Designing a nanobody against a DUF7660 domain

A tyrosine sits one residue from the end of the target chain, in a short tail beyond a helix, with a ring that can pack and a hydroxyl that can hydrogen bond. The target is a DUF7660 domain-containing protein from Ornithobacterium rhinotracheale, and the binder is a nanobody. Every structure and effect on binding here comes from a model's predictions, not from measurement.

Target sequence: MKTDNIYEFAKKVTSKQDFIQFLTFLIDDYKNKNDWVNDTIDLFLDGMMGYIQDSLTDEISWKNLTEIFLAAKVYE

Starting nanobody: QVQLVESGGGSVQAGGSLRLSCVASGDTFSIKTVGWFRQAPGKEREGVAALLIAVELTYYADSVKGRFTVSLDNAKNTVYLQMNSLKPEDTALYYCAASLRARRRIDSPDEYAYWGQGTQVTVSA

This is the structural model for those sequences.
């Protein structure tokens, strides 16, 4: 079993509680520098904006929000 | 290094279905994006579909939207392209490609560093 499986957890997020747990994992992921490309707040926000622009939906869900935050980490 | 091998090509009549596979080996944990491209004789290679693995963002060319679906089996390091309602115009050599970056313009061949040899798809009337 892989120790930092944030990507697999994110696929299962459906609730507020899942999203809160995801944020806990994302904070730890950042502290451990697990392949962060957008590692300043301005880069993270730009990545988030780019991903949202490419997405098809105008609706927000806990799952969609999780995907946005994960993409913001790396989306160039 | 990453190696990609496509399979599942063949001949089918119009309206039929095929599923292509792209098996990745080597440094597969570093792959961020997989794209499917095709090239018909006398034409430029064009993007067909792509997948940003981490968040499953998908891209489909307008010509295949609604008919083609990309999916991932991470346990097998395999990306699939399910092709339904095939048309003669879908006849081409199909390639999978991989990028170590999650980048915009995921339909551009220039964004991909690793390529398979291709698998032929032929659709007859």
């Amino acid at each position: 079993m892989k120790t930092d499986n944030i990507y697999e957890f994110a696929k299962k997020v459906t609730s507020k509680q899942d999203f809160i747990q995801f944020l806990t994992f994302l904070i730890d992921d950042y502290k451990n520098k697990n392949d962060w490309v957008n590692d300043t707040i301005d880069l993270f926000l730009d990545g988030m904006m780019g991903y949202i622009q490419d997405s098809l939906t105008d609706e927000i869900s806990w799952k969609n929000l999780t995907e946005i935050f994960l993409a913001a980490k790396v989306y160039e | 290094q990453v190696q990609l091998v496509e399979s599942g090509g063949g001949s089918v009549q119009a309206g039929g279905s095929l599923r292509l596979s792209c098996v990745a080996s080597g440094d597969t944990f570093s792959i961020k994006t997989v794209g499917w491209f095709r090239q018909a004789p006398g034409k430029e290679r064009e993007g067909v579909a792509a997948l940003l693995i981490a968040v499953e963002l998908t891209y489909y060319a307008d010509s295949v939207k609604g008919r083609f679906t990309v999916s991932l089996d991470n346990a097998k390091n395999t990306v699939y392209l399910q092709m339904n309602s095939l048309k003669p115009e879908d006849t081409a050599l199909y390639y999978c490609a991989a990028s170590l970056r999650a980048r915009r313009r995921i339909d551009s061949p220039d964004e991909y560093a690793y390529w398979g040899q291709g698998t032929q798809v032929t659709v007859s009337a």

Numbering runs sequentially along each chain, not by an antibody scheme. Each round alters the working design, the best so far. Initially this is the starting nanobody, which the model cannot place on the target with confidence.

Round 1 makes the substitution A102→G in the nanobody's CDR3 loop, and the variant ranks worse. Glycine removes a methyl group and frees the backbone, but neither version docks reliably, so no contact explains the drop.

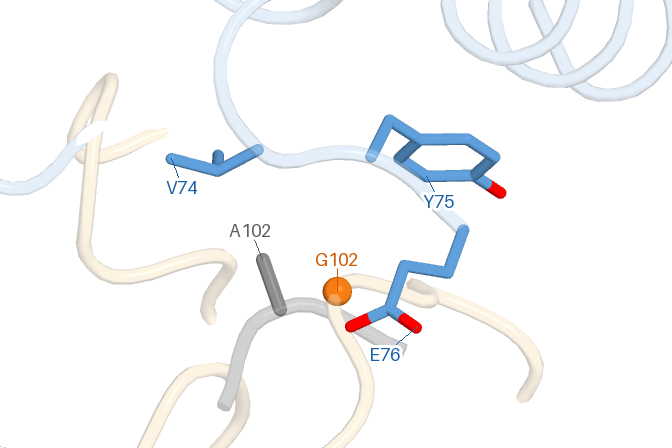
A102→G near target V74, Y75 and E76, with the old side chain gray, the new one orange and target residues blue. The close-ups each come from a single predicted structure, whose polar contacts are dashed; the description keeps to bonds found in a majority of the models.

Round 2 pairs L57→F in CDR2 with R101→K in CDR3, and predicted binding is reduced. One substitution adds an aromatic ring and the other keeps a positive charge on a different group. The placement remains uncertain, and their effects cannot be separated.

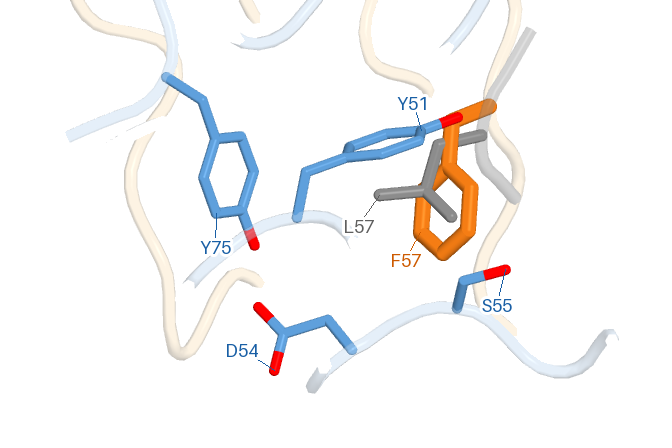
L57→F with target Y51, D54, S55 and Y75.

In round 3, R101→K comes with A102→I, and the pair is predicted to impair binding. Isoleucine puts branched bulk where there was only a methyl, again without a dependable pose to interpret.

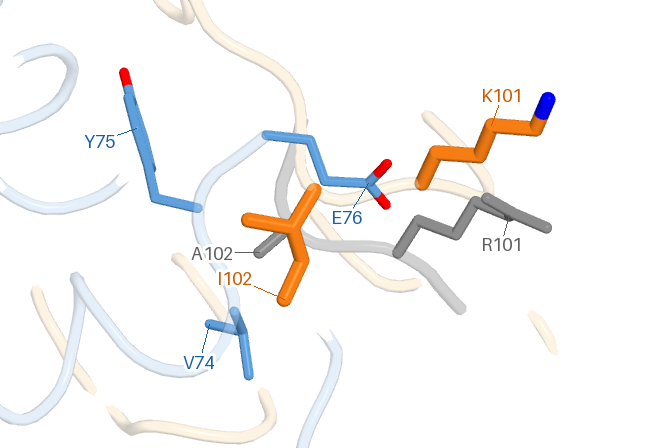
A102→I and R101→K with target V74, Y75 and E76.

Round 4 tries F29→L in CDR1 and V55→I in CDR2, leaving predicted binding essentially unchanged. Both exchange one hydrophobic side chain for another, and the docking stays unresolved. Neither is kept.

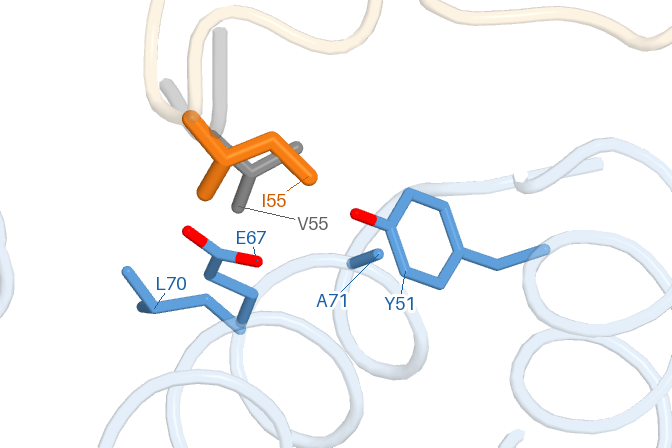
V55→I with target Y51, E67, L70 and A71.

Round 5 combines V55→I with L57→Q and ranks worse. Glutamine brings a polar amide to CDR2, but there is still no trustworthy pose in which to identify a partner for it.

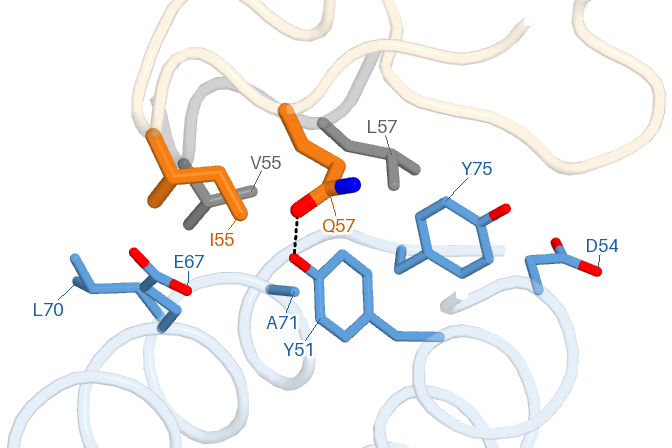
V55→I and L57→Q with target Y51, D54, E67, L70, A71 and Y75.

Round 6 makes A102→F, which is expected to reduce affinity. With the complex still ill defined, the cost of the large ring has no structural explanation. The starting nanobody remains the working design.

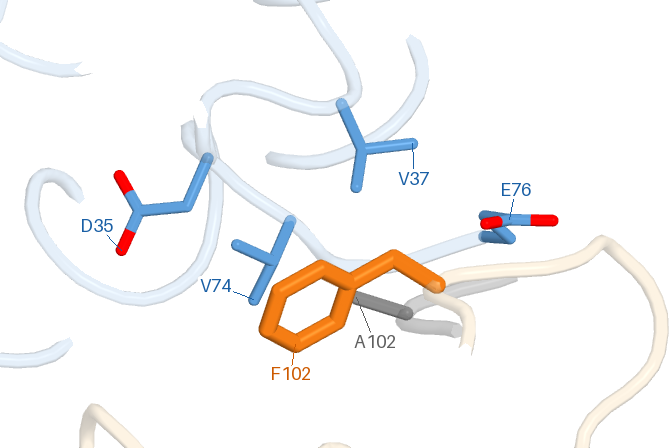
A102→F with target D35, V37, V74 and E76, the old binder overlaid on the new pose.

Round 7 brings L57→N in CDR2 and R104→L in CDR3, and predicted binding is improved. A credible pose now appears. The nanobody's N57 hydrogen bonds to target Y51 and S55 and rests against Y51, which lies on a helix. Its L104 lies against target Y75 and hydrogen bonds to it through the backbone. A short amide and an uncharged hydrocarbon plausibly suit these tyrosines, which offer both polar groups and flat rings. The credit belongs to the pair, and both enter the working design.

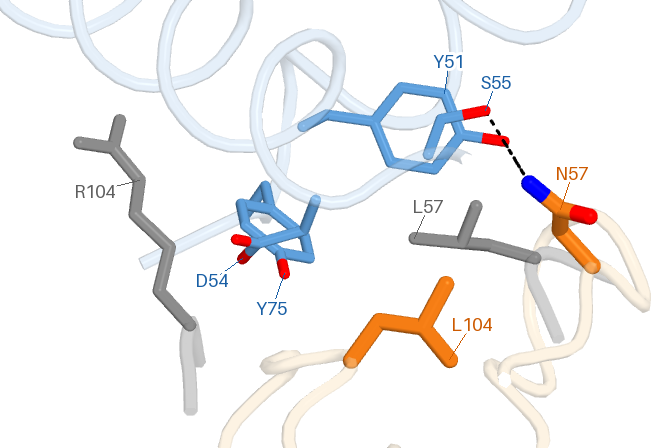
R104→L and L57→N with target Y51, D54, S55 and Y75, the old binder overlaid on the new pose.

Round 8 changes CDR2 with A54→E and E56→N, and the result ranks worse. The nanobody's A54 packs against target Y7, whereas E54 meets V74 instead. Its E56 forms salt bridges with target K2 and K11, while N56 finds no lasting partner. Smaller contacts also rearrange around the target's N-terminus. Losing the salt bridges could matter, but so could putting a charge beside a hydrophobic valine.

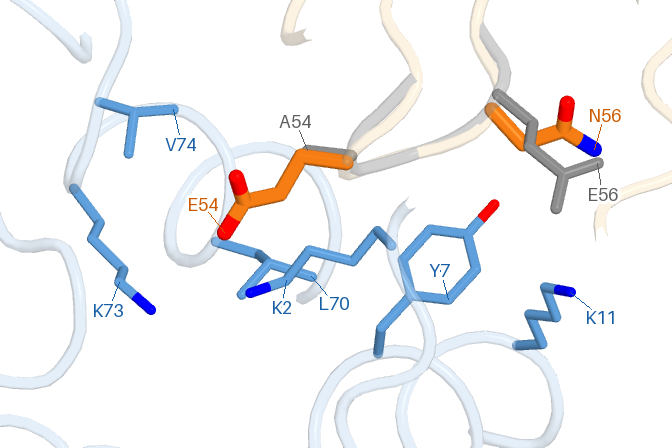
A54→E and E56→N with target K2, Y7, K11, L70, K73 and V74.

Round 9 introduces E56→G in CDR2 and R103→I in CDR3, a combination expected to enhance affinity. Glycine also gives up the salt bridges to target K2 and K11, so they are dispensable, at least here. Nanobody position 103 switches from arginine against target E76 to isoleucine against Y75, a natural partner for a hydrophobic side chain.

The pose shifts too. The nanobody's F29 leaves target M1 and T3, and its L52 leaves Y51. Its V55 settles against target Y7 and V74, and its N57 gains a hydrogen bond to the backbone of E67. The gain may come from this reseating, though neither substitution is tested alone. Both are carried forward.

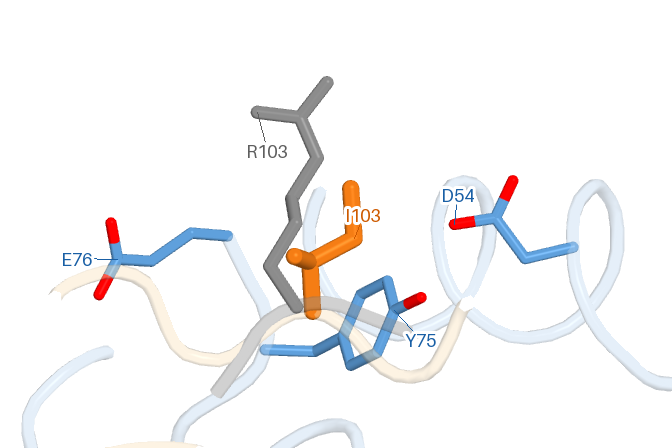
R103→I with target D54, Y75 and E76.

With A102→R and L104→F in round 10, predicted binding is sharply reduced. In the working design, A102 nestles against target V74 and E76 and uses its backbone to hydrogen bond with E76, while L104 holds Y75. The variant has no reliable pose at all. Backbone bonding requires a close approach, which larger side chains may obstruct, but either substitution could be responsible.

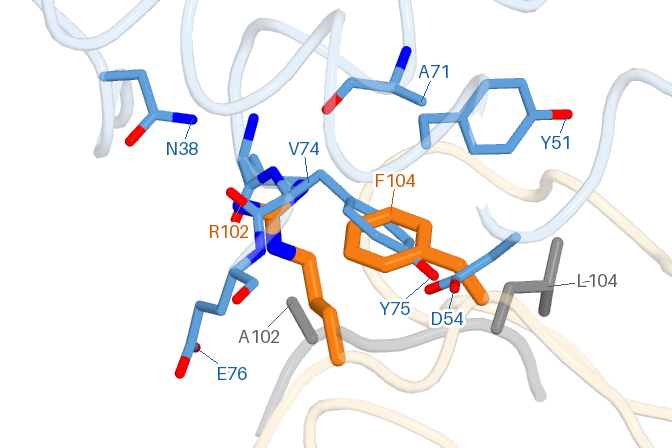
A102→R and L104→F with target Y51, D54, V74, Y75 and E76, the variant overlaid on the earlier design's pose.

Round 11 tests N57→I with R101→G and is predicted to impair binding. The nanobody's I57 packs against target Y51, E67, L70 and A71, but its side chain cannot make asparagine's hydrogen bonds to Y51 and the E67 backbone. R101 forms a salt bridge with target E76 and hydrogen bonds to its backbone, whereas G101 only grazes it. The added packing apparently does not repay the polar interactions lost across the two positions.

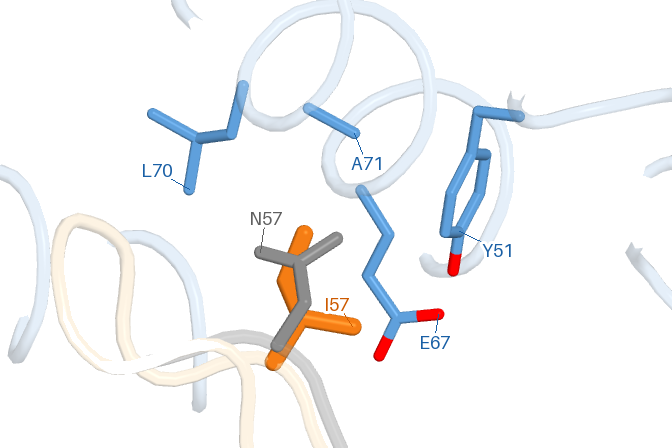
N57→I with target Y51, E67, L70 and A71.

Round 12 makes Y59→T in CDR2, and it ranks better. The nanobody's tyrosine only brushes target S55, and threonine is just as marginal against L56. New contacts appear in CDR3, where L104 packs against target Y51 and I106 against L56. Removing a bulky ring at the rim may let that loop settle closer, an indirect effect. T59 joins the working design.

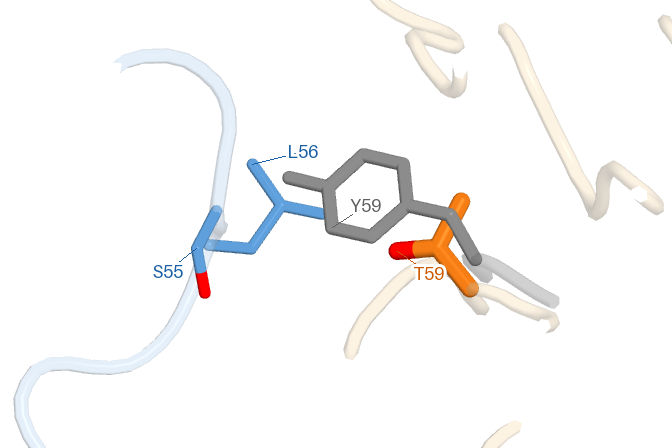
Y59→T with target S55 and L56.

Round 13 applies S108→N and D110→E in CDR3, and the ranking hardly moves. Neither position keeps contact with the target, before or after. The packing of nanobody L104 on target Y51 and of I106 on L56 disappears without evident cost, which cautions against crediting those contacts for the previous gain. The substitutions are set aside.

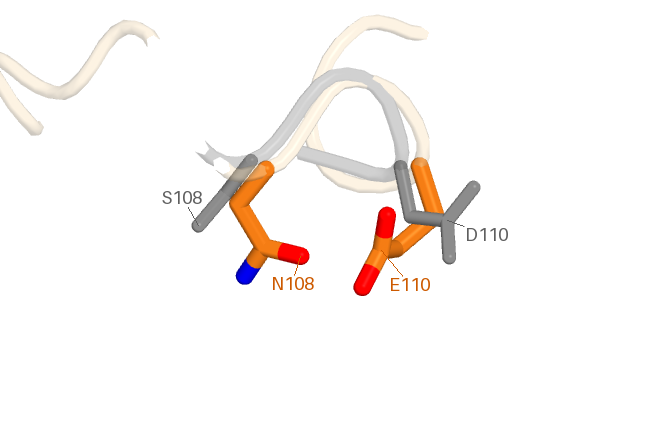
S108→N and D110→E, with no target residue close enough to draw.

In round 14, L104→M is expected to reduce affinity. Methionine keeps leucine's packing on target Y51 and the backbone hydrogen bond to Y75, and it also packs against D54, S55 and Y75. CDR2 rearranges, however: nanobody V55 leaves target Y7 and V74, and N57 loses its bond to the E67 backbone. New contacts from nanobody F29, L52 and A54 seem not to compensate. A longer, more flexible side chain can touch more of the target while apparently unseating another loop, so leucine stays.

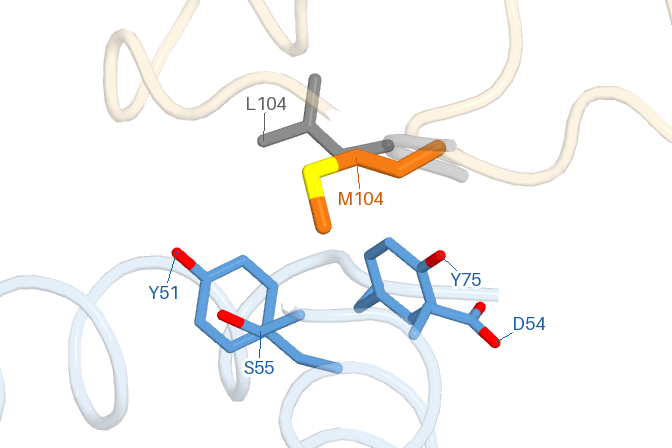
L104→M with target Y51, D54, S55 and Y75.

Round 15 combines N57→H with L104→A and ranks far worse. The model can no longer dock the nanobody with confidence, so N57's hydrogen bonds and L104's hold on the target tyrosines have no identifiable replacements. Histidine is polar but shaped differently from asparagine, and alanine removes most of leucine's packing surface. Either could contribute.

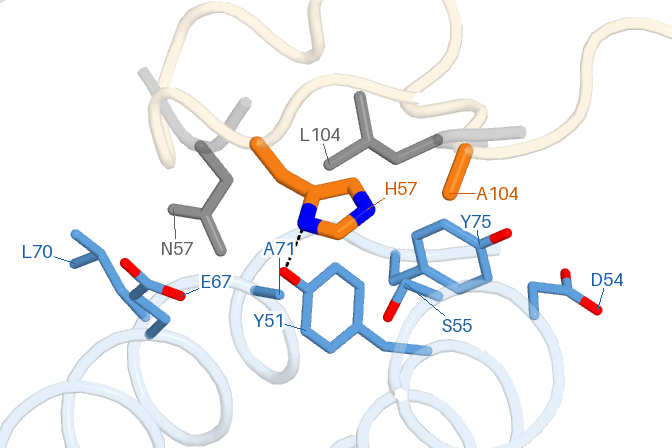
N57→H and L104→A with target Y51, D54, S55, E67, L70, A71 and Y75.

Round 16 makes I53→F in CDR2 and I103→L in CDR3, and predicted binding is greatly reduced. Nanobody position 53 has no persistent target contact in either form, while L103 only skims the target Y75 that isoleucine packs against. The pose moves: nanobody V55 trades target Y7 and V74 for Y51 and A71, and N57 loses its bond to the E67 backbone. The different branching at 103 may fit poorly, or the ring at 53 may reshape CDR2 from within.

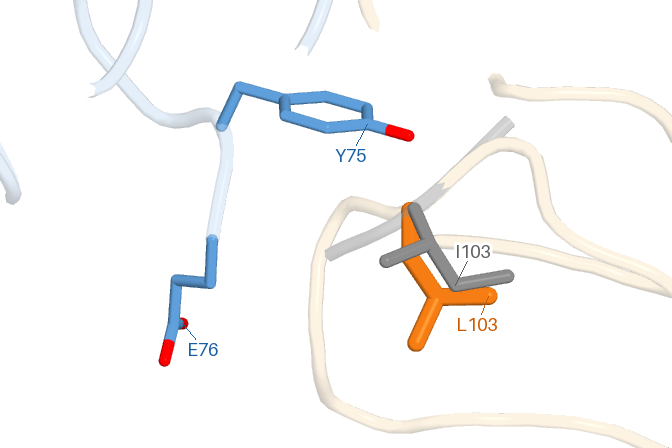
I103→L with target Y75 and E76.

Round 17 tries N57→L with L104→F, and the pair is predicted to impair binding severely. The nanobody's L57 packs against target Y51, E67 and A71 but lacks asparagine's hydrogen bonds. F104 retains the packing on Y51 and the backbone bond to Y75. Elsewhere, nanobody K32 gains a salt bridge with target E76, and I106 leaves L56. As in round 11, a hydrocarbon at 57 accompanies a loss, which suggests the hydrogen bonds matter, although F104 may share the blame.

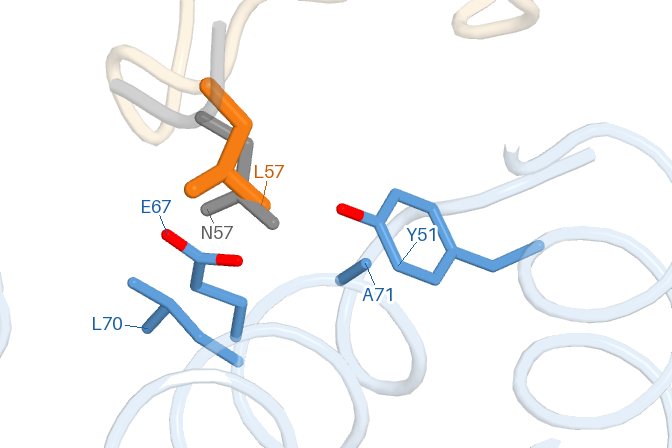
N57→L with target Y51, E67, L70 and A71.

Round 18 makes S108→N alone, and predicted binding is about the same. Neither serine nor asparagine at this CDR3 position holds on to the target, consistent with a site outside the interface. The substitution is not kept.

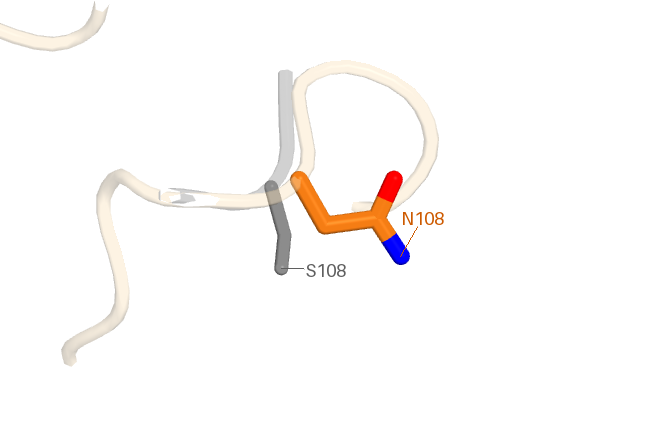
S108→N, with no target residue within drawing range.

The best design overall is the one from round 12, carrying E56→G, L57→N, Y59→T, R103→I and R104→L. It ranks far better than the start, and its predicted interface is moderately confident.

Final nanobody: QVQLVESGGGSVQAGGSLRLSCVASGDTFSIKTVGWFRQAPGKEREGVAALLIAVGNTTYADSVKGRFTVSLDNAKNTVYLQMNSLKPEDTALYYCAASLRAILRIDSPDEYAYWGQGTQVTVSA

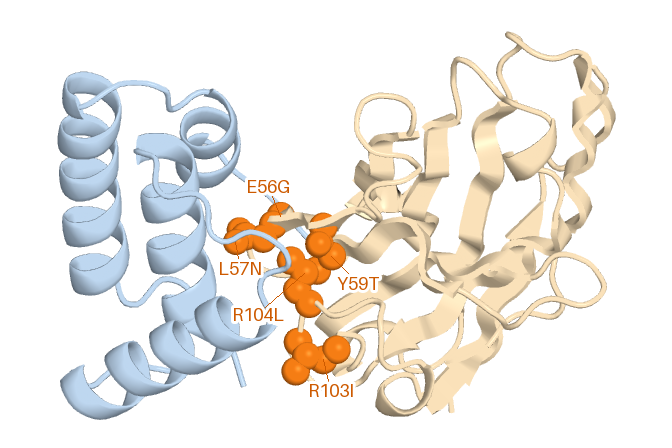
The whole final complex, with the target pale blue, the binder pale orange and side chains that differ from the start as orange spheres.

The predictions favor a binder that grips the target's tail, V74 to E76, with CDR3. Nanobody R101 supplies a positive charge for target E76, and the small A102 brings its backbone close enough to hydrogen bond there. Branched hydrophobic side chains suit the tyrosines, with I103 against target Y75 and L104 packing on Y51 while its backbone bonds to Y75. Nanobody R105 forms a salt bridge with target D54 and I106 packs on L56, though neither is varied.

On the neighboring helices, the predictions favor a short amide at nanobody position 57, bonding to target Y51 and the E67 backbone. Compact hydrophobic residues complete the surface: V55 against target Y7, L70 and V74, A54 against V74, and L52 against Y75. Threonine is preferred to tyrosine at nanobody position 59, glycine serves at 56, and the changes tried at 108 and 110 make little difference.

The predictions argue against replacing A102, lengthening L104 or trading N57's hydrogen bonds for hydrophobic bulk. The evidence for 102 comes largely from uncertain poses, and that for 57 from paired substitutions. Above all, they discourage gaining contacts in one loop at the price of pulling the other out of place.